# Mutating an antibody Fv against a class D sortase

The target was a class D sortase from an unclassified Ruminococcus.

Target sequence: MGSLFFSNTEKNFSEKYNNIFVPVNEETKPVENKETIKLSEIEFPSYGDQFGELIIEDCQINTKLFFGDNDIALNNGVGLYNGSAIPGYGKTILIGGHNNTYFNGLKYAQTGQQILIRTSYGNYKYEITDVQIKNYNDKSAYDLAADKENLILYTCYPFDELGLTPKRCFVYAKPLSSNIQIDKTK

Starting Fv, numbered sequentially along each chain: VH: EVKLVESGGGLVQPGGSRKLSCAASGFTFDDYMMAWVRQAPGKGPEWVAFIFNFIIVGYYADTVTGRFTISRENAKNTLYLEMSSLRSEDTAMYYCARAEHDFDGGITFDYWGQGTSVTVSS VL: DVVMTQTPLSLPVSLGDQASISCRSSQSLLNSWGGDLLHWYLQKPGQSPKLLIYKVSDRFSGVPDRFSGSGSGTDFTLKISRVEAEDLGVYFCSQSKNYPITFGGGTKLEIK

Co-folded model of the target and the binder:
């Protein structure tokens, strides 16, 4: 059962969603009648499929963002932590990636740099506010129950060390703008 | 105290339908993924489905894909499993489970309800 | 699917004995973050399963320290240093490294 599901995931996203992404150079805008989408109307991919793209130009990062953080997803990009919120939901978004591949560029992360997340339902911009090094099991690194949208990226630390390490680099960011609001009402 | 209470089981004929419910209390329901896990008599547990807490999307074992639908109503603290085209091999105790994902870990089922029995028999 | 094989199927003990339960997986459970995604559950008679140990060796809240887990890759062991009456039941291992999540068939810990 499970092996076929995971082996086909990334091809299907590229063909299915290629035409619905907002162009990278298009700024998110306030609109007079701000566009909204109900959470129930968002078409999510299967677990482990590509959900969007994550771009941090100042860190030379332009990578696929997967719906889930399993090994298949992280071998092909970066992934939403299981139980993380999505961009626009108004809670914590937690995204992981490997320090020697897709999140290697986080070694250049600094306060004030911008993060763009493109999804099938909208584009979201964030601004980096802090970078911290913490143990892998330090639960104070994030709060999934936070009632205010915040973005956290994480990867192994140090960045260029081979093998598994007990430290993680956490990059914290606040929302700047978006072109689609999520309506969480029924 | 975390509490999960399943209901809706019973005897059903092959090809029939059932809707299971799970009432949750003692925790903030929409902060957690939820799952259904079933256990046939004398067998180990079998994961059936899980559903994310915020994006309301369900994922299924192959054995039930296309026949079962997991859903949740966060405002009511309730998890559901709609079962259709039931087969004798679906006979089991069905447990509602709270799913937890540690930072570097996979999915664990840290609290389980007492279960509701579904028997598929002609 | 990852097949989880437990031995023994039944483990009769006297109270106060040490008990040891084996779990083998058909594939490595080591994930790319460095943890083995192997978990243990206990199902006491007439009850639902309860989480006992996660990620090989981490005890869930309220689990006594007489329970310990070890192993890596494909071979894992649960030990109980001194069995008490409340420890009787069926022990299941589970993996969450690969989709679908799978469980072992169980090891019944029972009094001689």
């Amino acid at each position: 059962m499970g092996s076929l599901f995971f082996s086909n995931t990334e091809k299907n996203f590229s063909e299915k969603y290629n035409n619905i992404f907002v162009p990278v150079n298009e700024e998110t805008k306030p609109v007079e009648n701000k566009e909204t989408i109900k959470l129930s109307e968002i078409e999510f991919p299967s677990y482990g499929d590509q959900f969007g793209e994550l771009i941090i130009e100042d860190c030379q990062i332009n990578t696929k963002l997967f719906f889930g953080d399993n090994d298949i997803a992280l071998n092909n990009g970066v992934g939403l932590y299981n139980g993380s919120a999505i961009p626009g939901y108004g809670k914590t978004i937690l995204i992981g990636g490997h320090n020697n591949t897709y999140f290697n560029g986080l070694k250049y992360a600094q306060t004030g740099q911008q993060i763009l997340i493109r999804t099938s339902y909208g584009n979201y911009k964030y601004e980096i506010t802090d970078v911290q090094i913490k143990n892998y099991n330090d639960k104070s690194a994030y709060d999934l129950a936070a009632d205010k949208e915040n973005l956290i990226l994480y990867t192994c630390y140090p960045f260029d060390e081979l093998g598994l390490t007990p430290k993680r680099c956490f990059v914290y960011a606040k929302p700047l703008s978006s072109n689609i609001q999520i309506d969480k009402t029924k | 105290e975390v509490k999960l209470v399943e209901s809706g089981g019973g005897l059903v004929q092959p090809g029939g339908s059932r809707k299971l419910s799970c009432a949750a209390s003692g925790f903030t329901f929409d902060d957690y993924m939820m799952a259904w896990v079933r256990q046939a008599p004398g067998k180990g547990p079998e994961w059936v489905a899980f559903i994310f807490n915020f994006i309301i999307v369900g994922y299924y074992a192959d054995t039930v894909t296309g026949r079962f639908t997991i859903s949740r109503e966060n405002a009511k603290n309730t998890l559901y499993l709609e079962m259709s085209s039931l087969r004798s091999e679906d006979t089991a105790m069905y447990y509602c489970a709270r799913a937890e994902h540690d930072f570097d870990g996979g999915i664990t089922f840290d609290y389980w309800g007492q279960g509701t029995s579904v028997t598929v028999s002609s | 699917d990852v097949v989880m094989t437990q031995t023994p199927l039944s483990l009769p003990v006297s109270l106060g004995d040490q008990a040891s339960i084996s779990c083998r997986s058909s594939q490595s459970l080591l994930n790319s973050w460095g943890g083995d995604l192997l978990h243990w559950y206990l199902q006491k008679p007439g009850q639902s399963p309860k989480l006992l140990i996660y990620k090989v060796s981490d005890r869930f809240s309220g689990v006594p320290d007489r329970f310990s887990g070890s192993g890596s890759g494909t071979d894992f062991t649960l030990k109980i240093s001194r069995v008490e009456a409340e420890d009787l039941g069926v022990y299941f291992c589970s993996q969450s490294k690969n989709y679908p999540i799978t469980f072992g068939g169980g090891t019944k810990l029972e009094i001689k």

None of these binders was made or assayed; all structures and binding effects were predicted.

## CDR-H2, CDR-H3 and CDR-L2

The first candidate, heavy-chain F54W/F103K, was computed to bind far less favorably than the starting design. Phe54 had rested against the target's Ala85, Tyr89 and Lys91, and Phe103 against Tyr81, Leu94, Tyr142, Tyr154 and Phe170. No reliable pose emerged. A charge in that largely aromatic pocket was plausibly costly, but the bulkier Trp54 could also have been responsible.

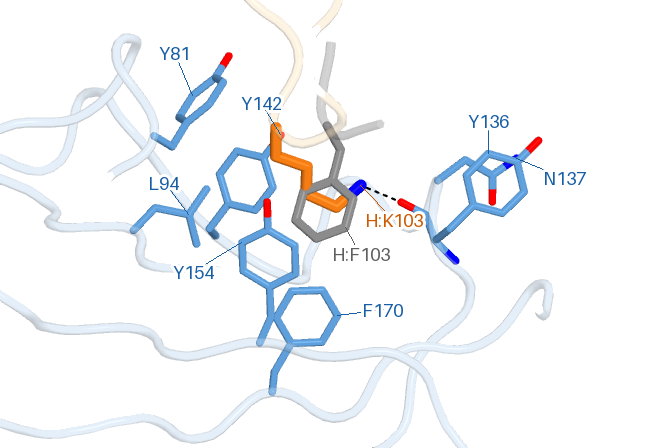
Heavy-chain F103K (old side chain gray, new orange) with target residues in blue, including Tyr81, Tyr142, Tyr154 and Phe170. In every panel, a dashed line is a polar contact in that particular model; only those that persist from model to model count as bonds in the text.

Light-chain F60A was predicted to be inconsequential. Neither side chain in this CDR-L2 position touched the target consistently, and small contact shifts elsewhere brought no net benefit.

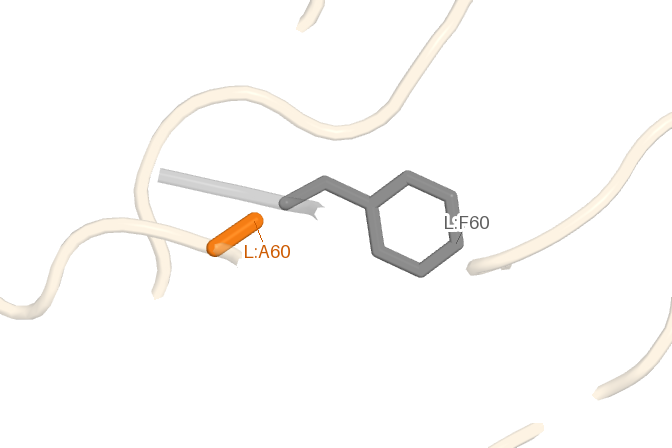
Light-chain F60A, with no target residue near enough to draw.

With heavy-chain H101R, binding was expected to be weaker than the running best's. In CDR-H3, His101 had lain against the target's Tyr81 and Asn82 and hydrogen-bonded to both. The arginine variant could not be placed with confidence, leaving the cause uncertain.

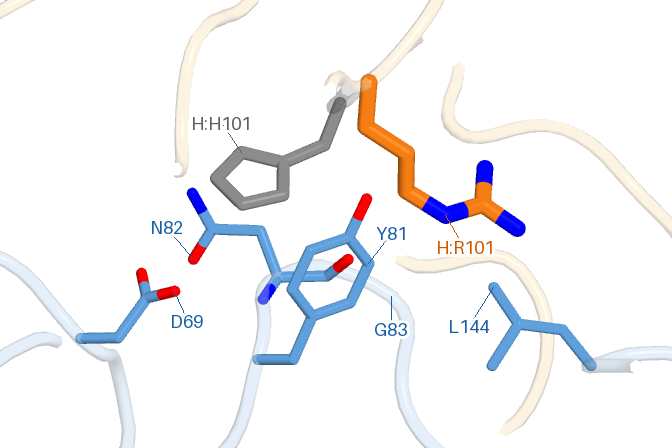
Heavy-chain H101R with target Asp69, Tyr81 and Asn82.

In the heavy-chain I56D variant, modelled recognition of the target was better, and it became the running best. Neither residue made a lasting target contact from this CDR-H2 position, so contacts did not explain the gain.

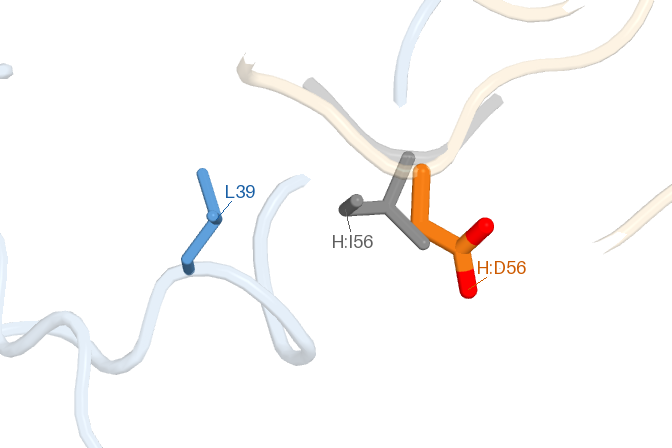
Heavy-chain I56D with target Leu39.

## The heavy-chain loops and their target contacts

Incorporating heavy-chain Y59N/F103L raised predicted affinity, and both mutations were kept. Tyr59 had hydrogen-bonded to the target backbone at Pro45 and Tyr47 and touched Ser46, Tyr47 and Phe67; Asn59 touched only Tyr47. Leu103 retained phenylalanine's contacts with target Tyr142, Tyr154 and Phe170, exchanged Arg168 for Tyr81 and Leu94, and added a backbone hydrogen bond to Tyr154. Heavy-chain His101 also gained a hydrogen bond to target Asp69. Leucine may have fitted the pocket better, but neither mutation was tried alone.

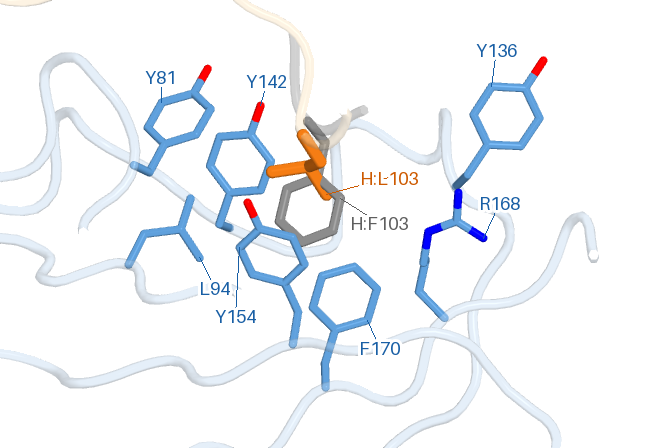
Heavy-chain F103L with target Tyr81, Leu94, Tyr142, Tyr154 and Phe170.

Computationally, the candidate carrying heavy-chain G105A bound less favorably than the running best. Gly105 had grazed target Asp69, whereas alanine made no persistent contact, and light-chain Ser32 lost its hydrogen bond to target His98. CDR-H3 may have needed a backbone conformation more accessible to glycine.

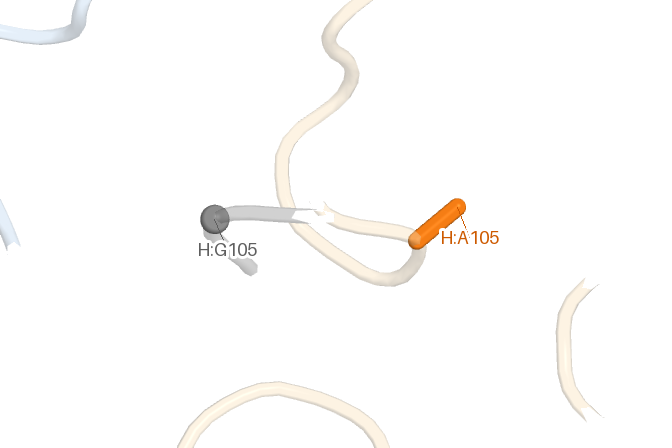
Heavy-chain G105A, with the old binder laid onto the new pose and no target residue near enough to draw.

Heavy-chain I107D was predicted to be beneficial and was carried forward. Both side chains merely brushed target Asn82. Elsewhere, heavy-chain Leu103 lost contact with target Leu94, and light-chain Trp33 with target Gly96 and Gly97. These changes did not account for the gain, although a polar residue may have suited this edge of the interface better.

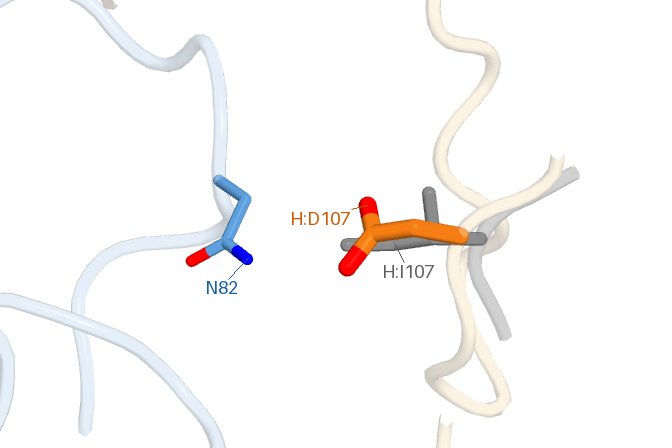
Heavy-chain I107D with target Asn82.

For heavy-chain D31V, expected binding was stronger, and this candidate became the running best. Asp31 in CDR-H1 had hardly reached target Ala145, whereas valine nestled against both Leu144 and Ala145, probably a better match for these nonpolar side chains than a carboxylate. Heavy-chain Glu100 also gained a salt bridge to target Lys139, while Asn59 lost its contact with target Tyr47.

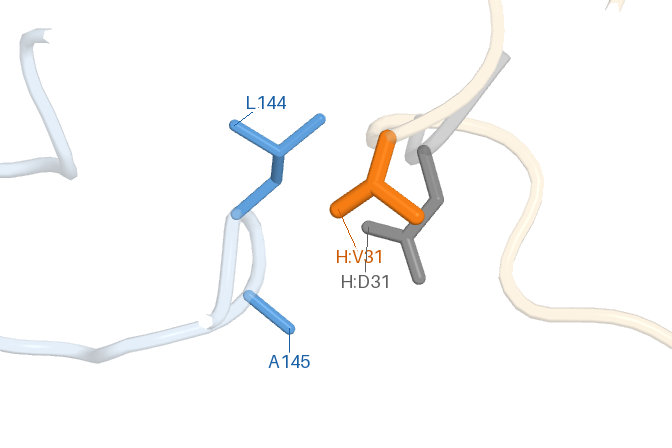
Heavy-chain D31V with target Leu144 and Ala145.

## Polar contacts of both chains

In the light-chain K97Q variant, predicted recognition was intact but no better. The salt bridge from CDR-L3 to target Asp71 became a hydrogen bond, suggesting that a neutral donor sufficed.

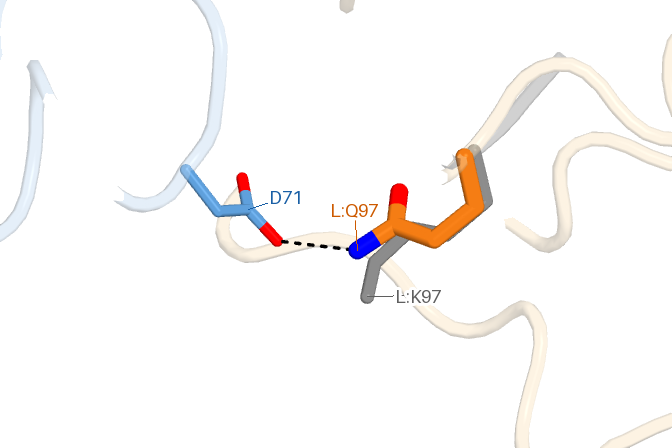
Light-chain K97Q with target Asp71.

Incorporating heavy-chain D104E left computed affinity essentially unaltered. The longer acid preserved the salt bridge to target Arg168 and reached Tyr136. That addition may have been offset by the loss of two heavy-chain interactions, the Glu100 salt bridge to target Lys139 and the Leu103 backbone hydrogen bond to target Tyr154.

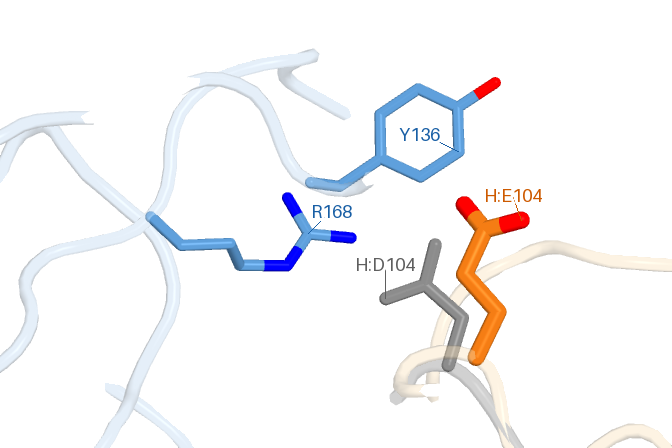
Heavy-chain D104E with target Tyr136 and Arg168.

Computationally, the light-chain Y99F candidate bound comparably to the running best. The ring stayed against target Tyr47 and picked up Leu4, while the hydrogen bond to Asn82 disappeared. The hydroxyl thus appeared dispensable.

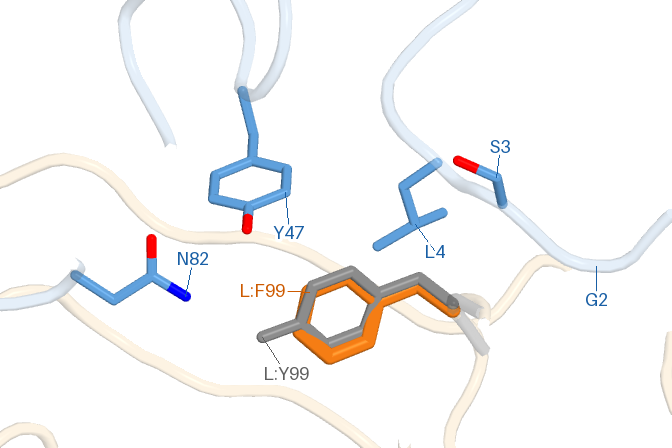
Light-chain Y99F with target Leu4, Tyr47 and Asn82.

Heavy-chain N53M was predicted to make little difference. Asn53 had hydrogen-bonded to the backbone of target Gly83; methionine gave up that bond but still lay against the glycine. Close contact there was apparently enough.

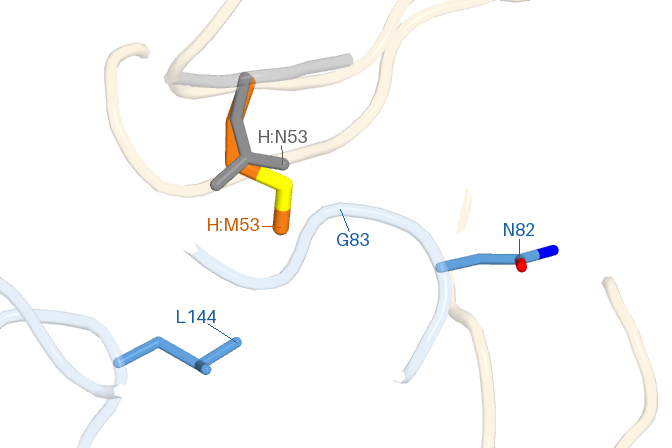
Heavy-chain N53M with target Asn82, Gly83 and Leu144.

With heavy-chain D107T, expected binding was on par with the running best's. Threonine, like aspartate, only skimmed target Asn82. The earlier gain at this position therefore probably came from replacing isoleucine with a small polar residue, with no need for a negative charge.

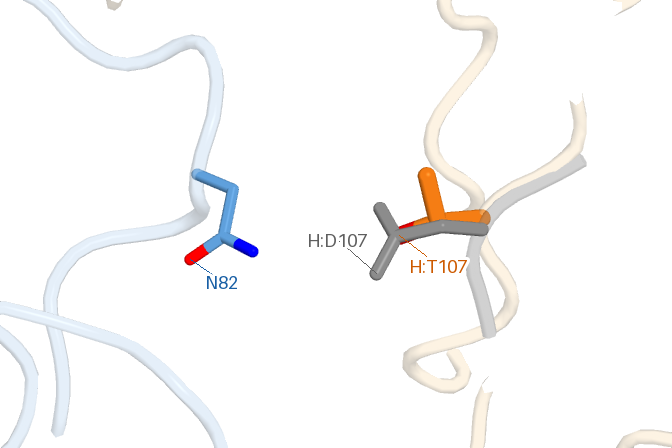
Heavy-chain D107T with target Asn82.

In the light-chain S32T variant, modelled recognition was about the same. This CDR-L1 residue kept its backbone hydrogen bond to target Asp71 and its bond to His98. Threonine traded the side-chain bond to Asp71 for one to Asn75 and added packing against Asp71 and Leu74, without evident benefit.

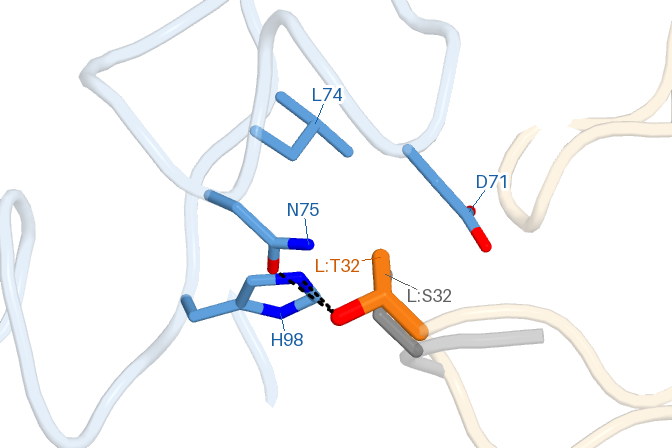
Light-chain S32T with target Asp71, Leu74, Asn75 and His98.

Incorporating heavy-chain H101R into the current running best did not appreciably alter predicted affinity. Arginine replaced histidine's hydrogen bond to target Asp69 with a salt bridge and preserved the contacts with Tyr81 and Asn82. The same mutation had been unfavorable in the starting design, so its effect seemed to depend on the surrounding sequence.

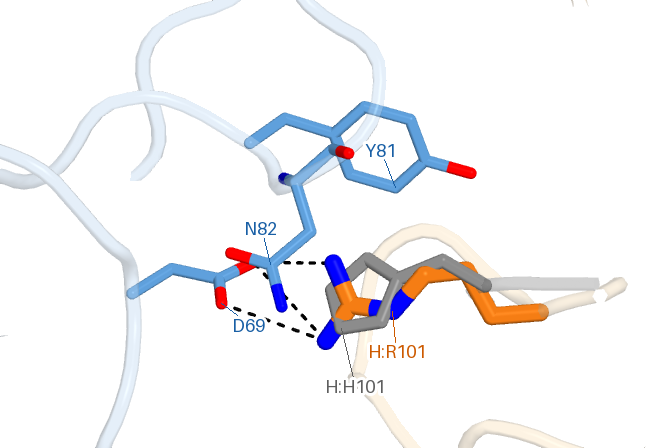
Heavy-chain H101R with target Asp69, Tyr81 and Asn82.

## The whole interface

The best design overall carried heavy-chain D31V/I56D/Y59N/F103L/I107D and the original light chain. It had a confidently modelled interface and was predicted to bind far better than the start.

Final sequence: VH: EVKLVESGGGLVQPGGSRKLSCAASGFTFDVYMMAWVRQAPGKGPEWVAFIFNFIDVGNYADTVTGRFTISRENAKNTLYLEMSSLRSEDTAMYYCARAEHDLDGGDTFDYWGQGTSVTVSS VL: DVVMTQTPLSLPVSLGDQASISCRSSQSLLNSWGGDLLHWYLQKPGQSPKLLIYKVSDRFSGVPDRFSGSGSGTDFTLKISRVEAEDLGVYFCSQSKNYPITFGGGTKLEIK

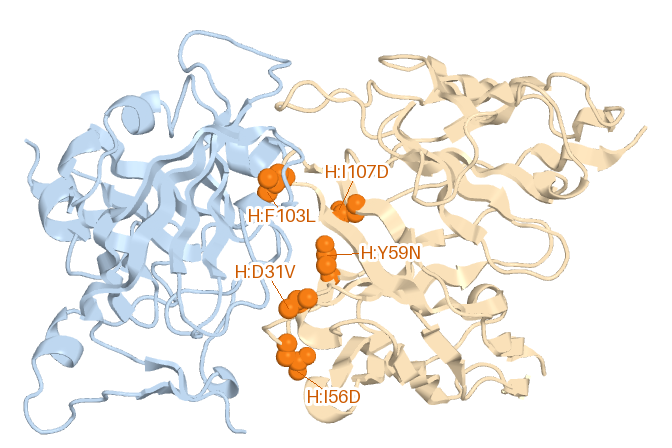
The final complex, with the target pale blue, the binder pale orange and the mutated side chains as orange spheres.

The predictions favored nonpolar heavy-chain residues on the target's hydrophobic surfaces: valine at 31 against Leu144 and Ala145, and leucine at 103, introduced together with Asn59, among Tyr81, Tyr142, Tyr154 and Phe170. Heavy-chain Phe52, Phe54, Ile55 and Val57 covered the surface that included target Phe44, Tyr47, Phe67 and Tyr89, while light-chain Trp33 lay against Leu74, Tyr154 and Cys156. None of these five was varied alone.

Polar sites were more permissive. Target Arg168 accepted either acid at heavy-chain 104, and Asp71 accepted lysine or glutamine at light-chain 97 and serine or threonine at light-chain 32. Target Asp69 paired with heavy-chain His101, and Lys139 with heavy-chain Glu100. At the margins of the heavy chain, the predictions favored aspartate at 56 and aspartate or threonine at 107 over isoleucine. They argued against replacing heavy-chain Gly105 with alanine, against assuming that Arg101 would be tolerated in every background, and most strongly against heavy-chain F54W/F103K.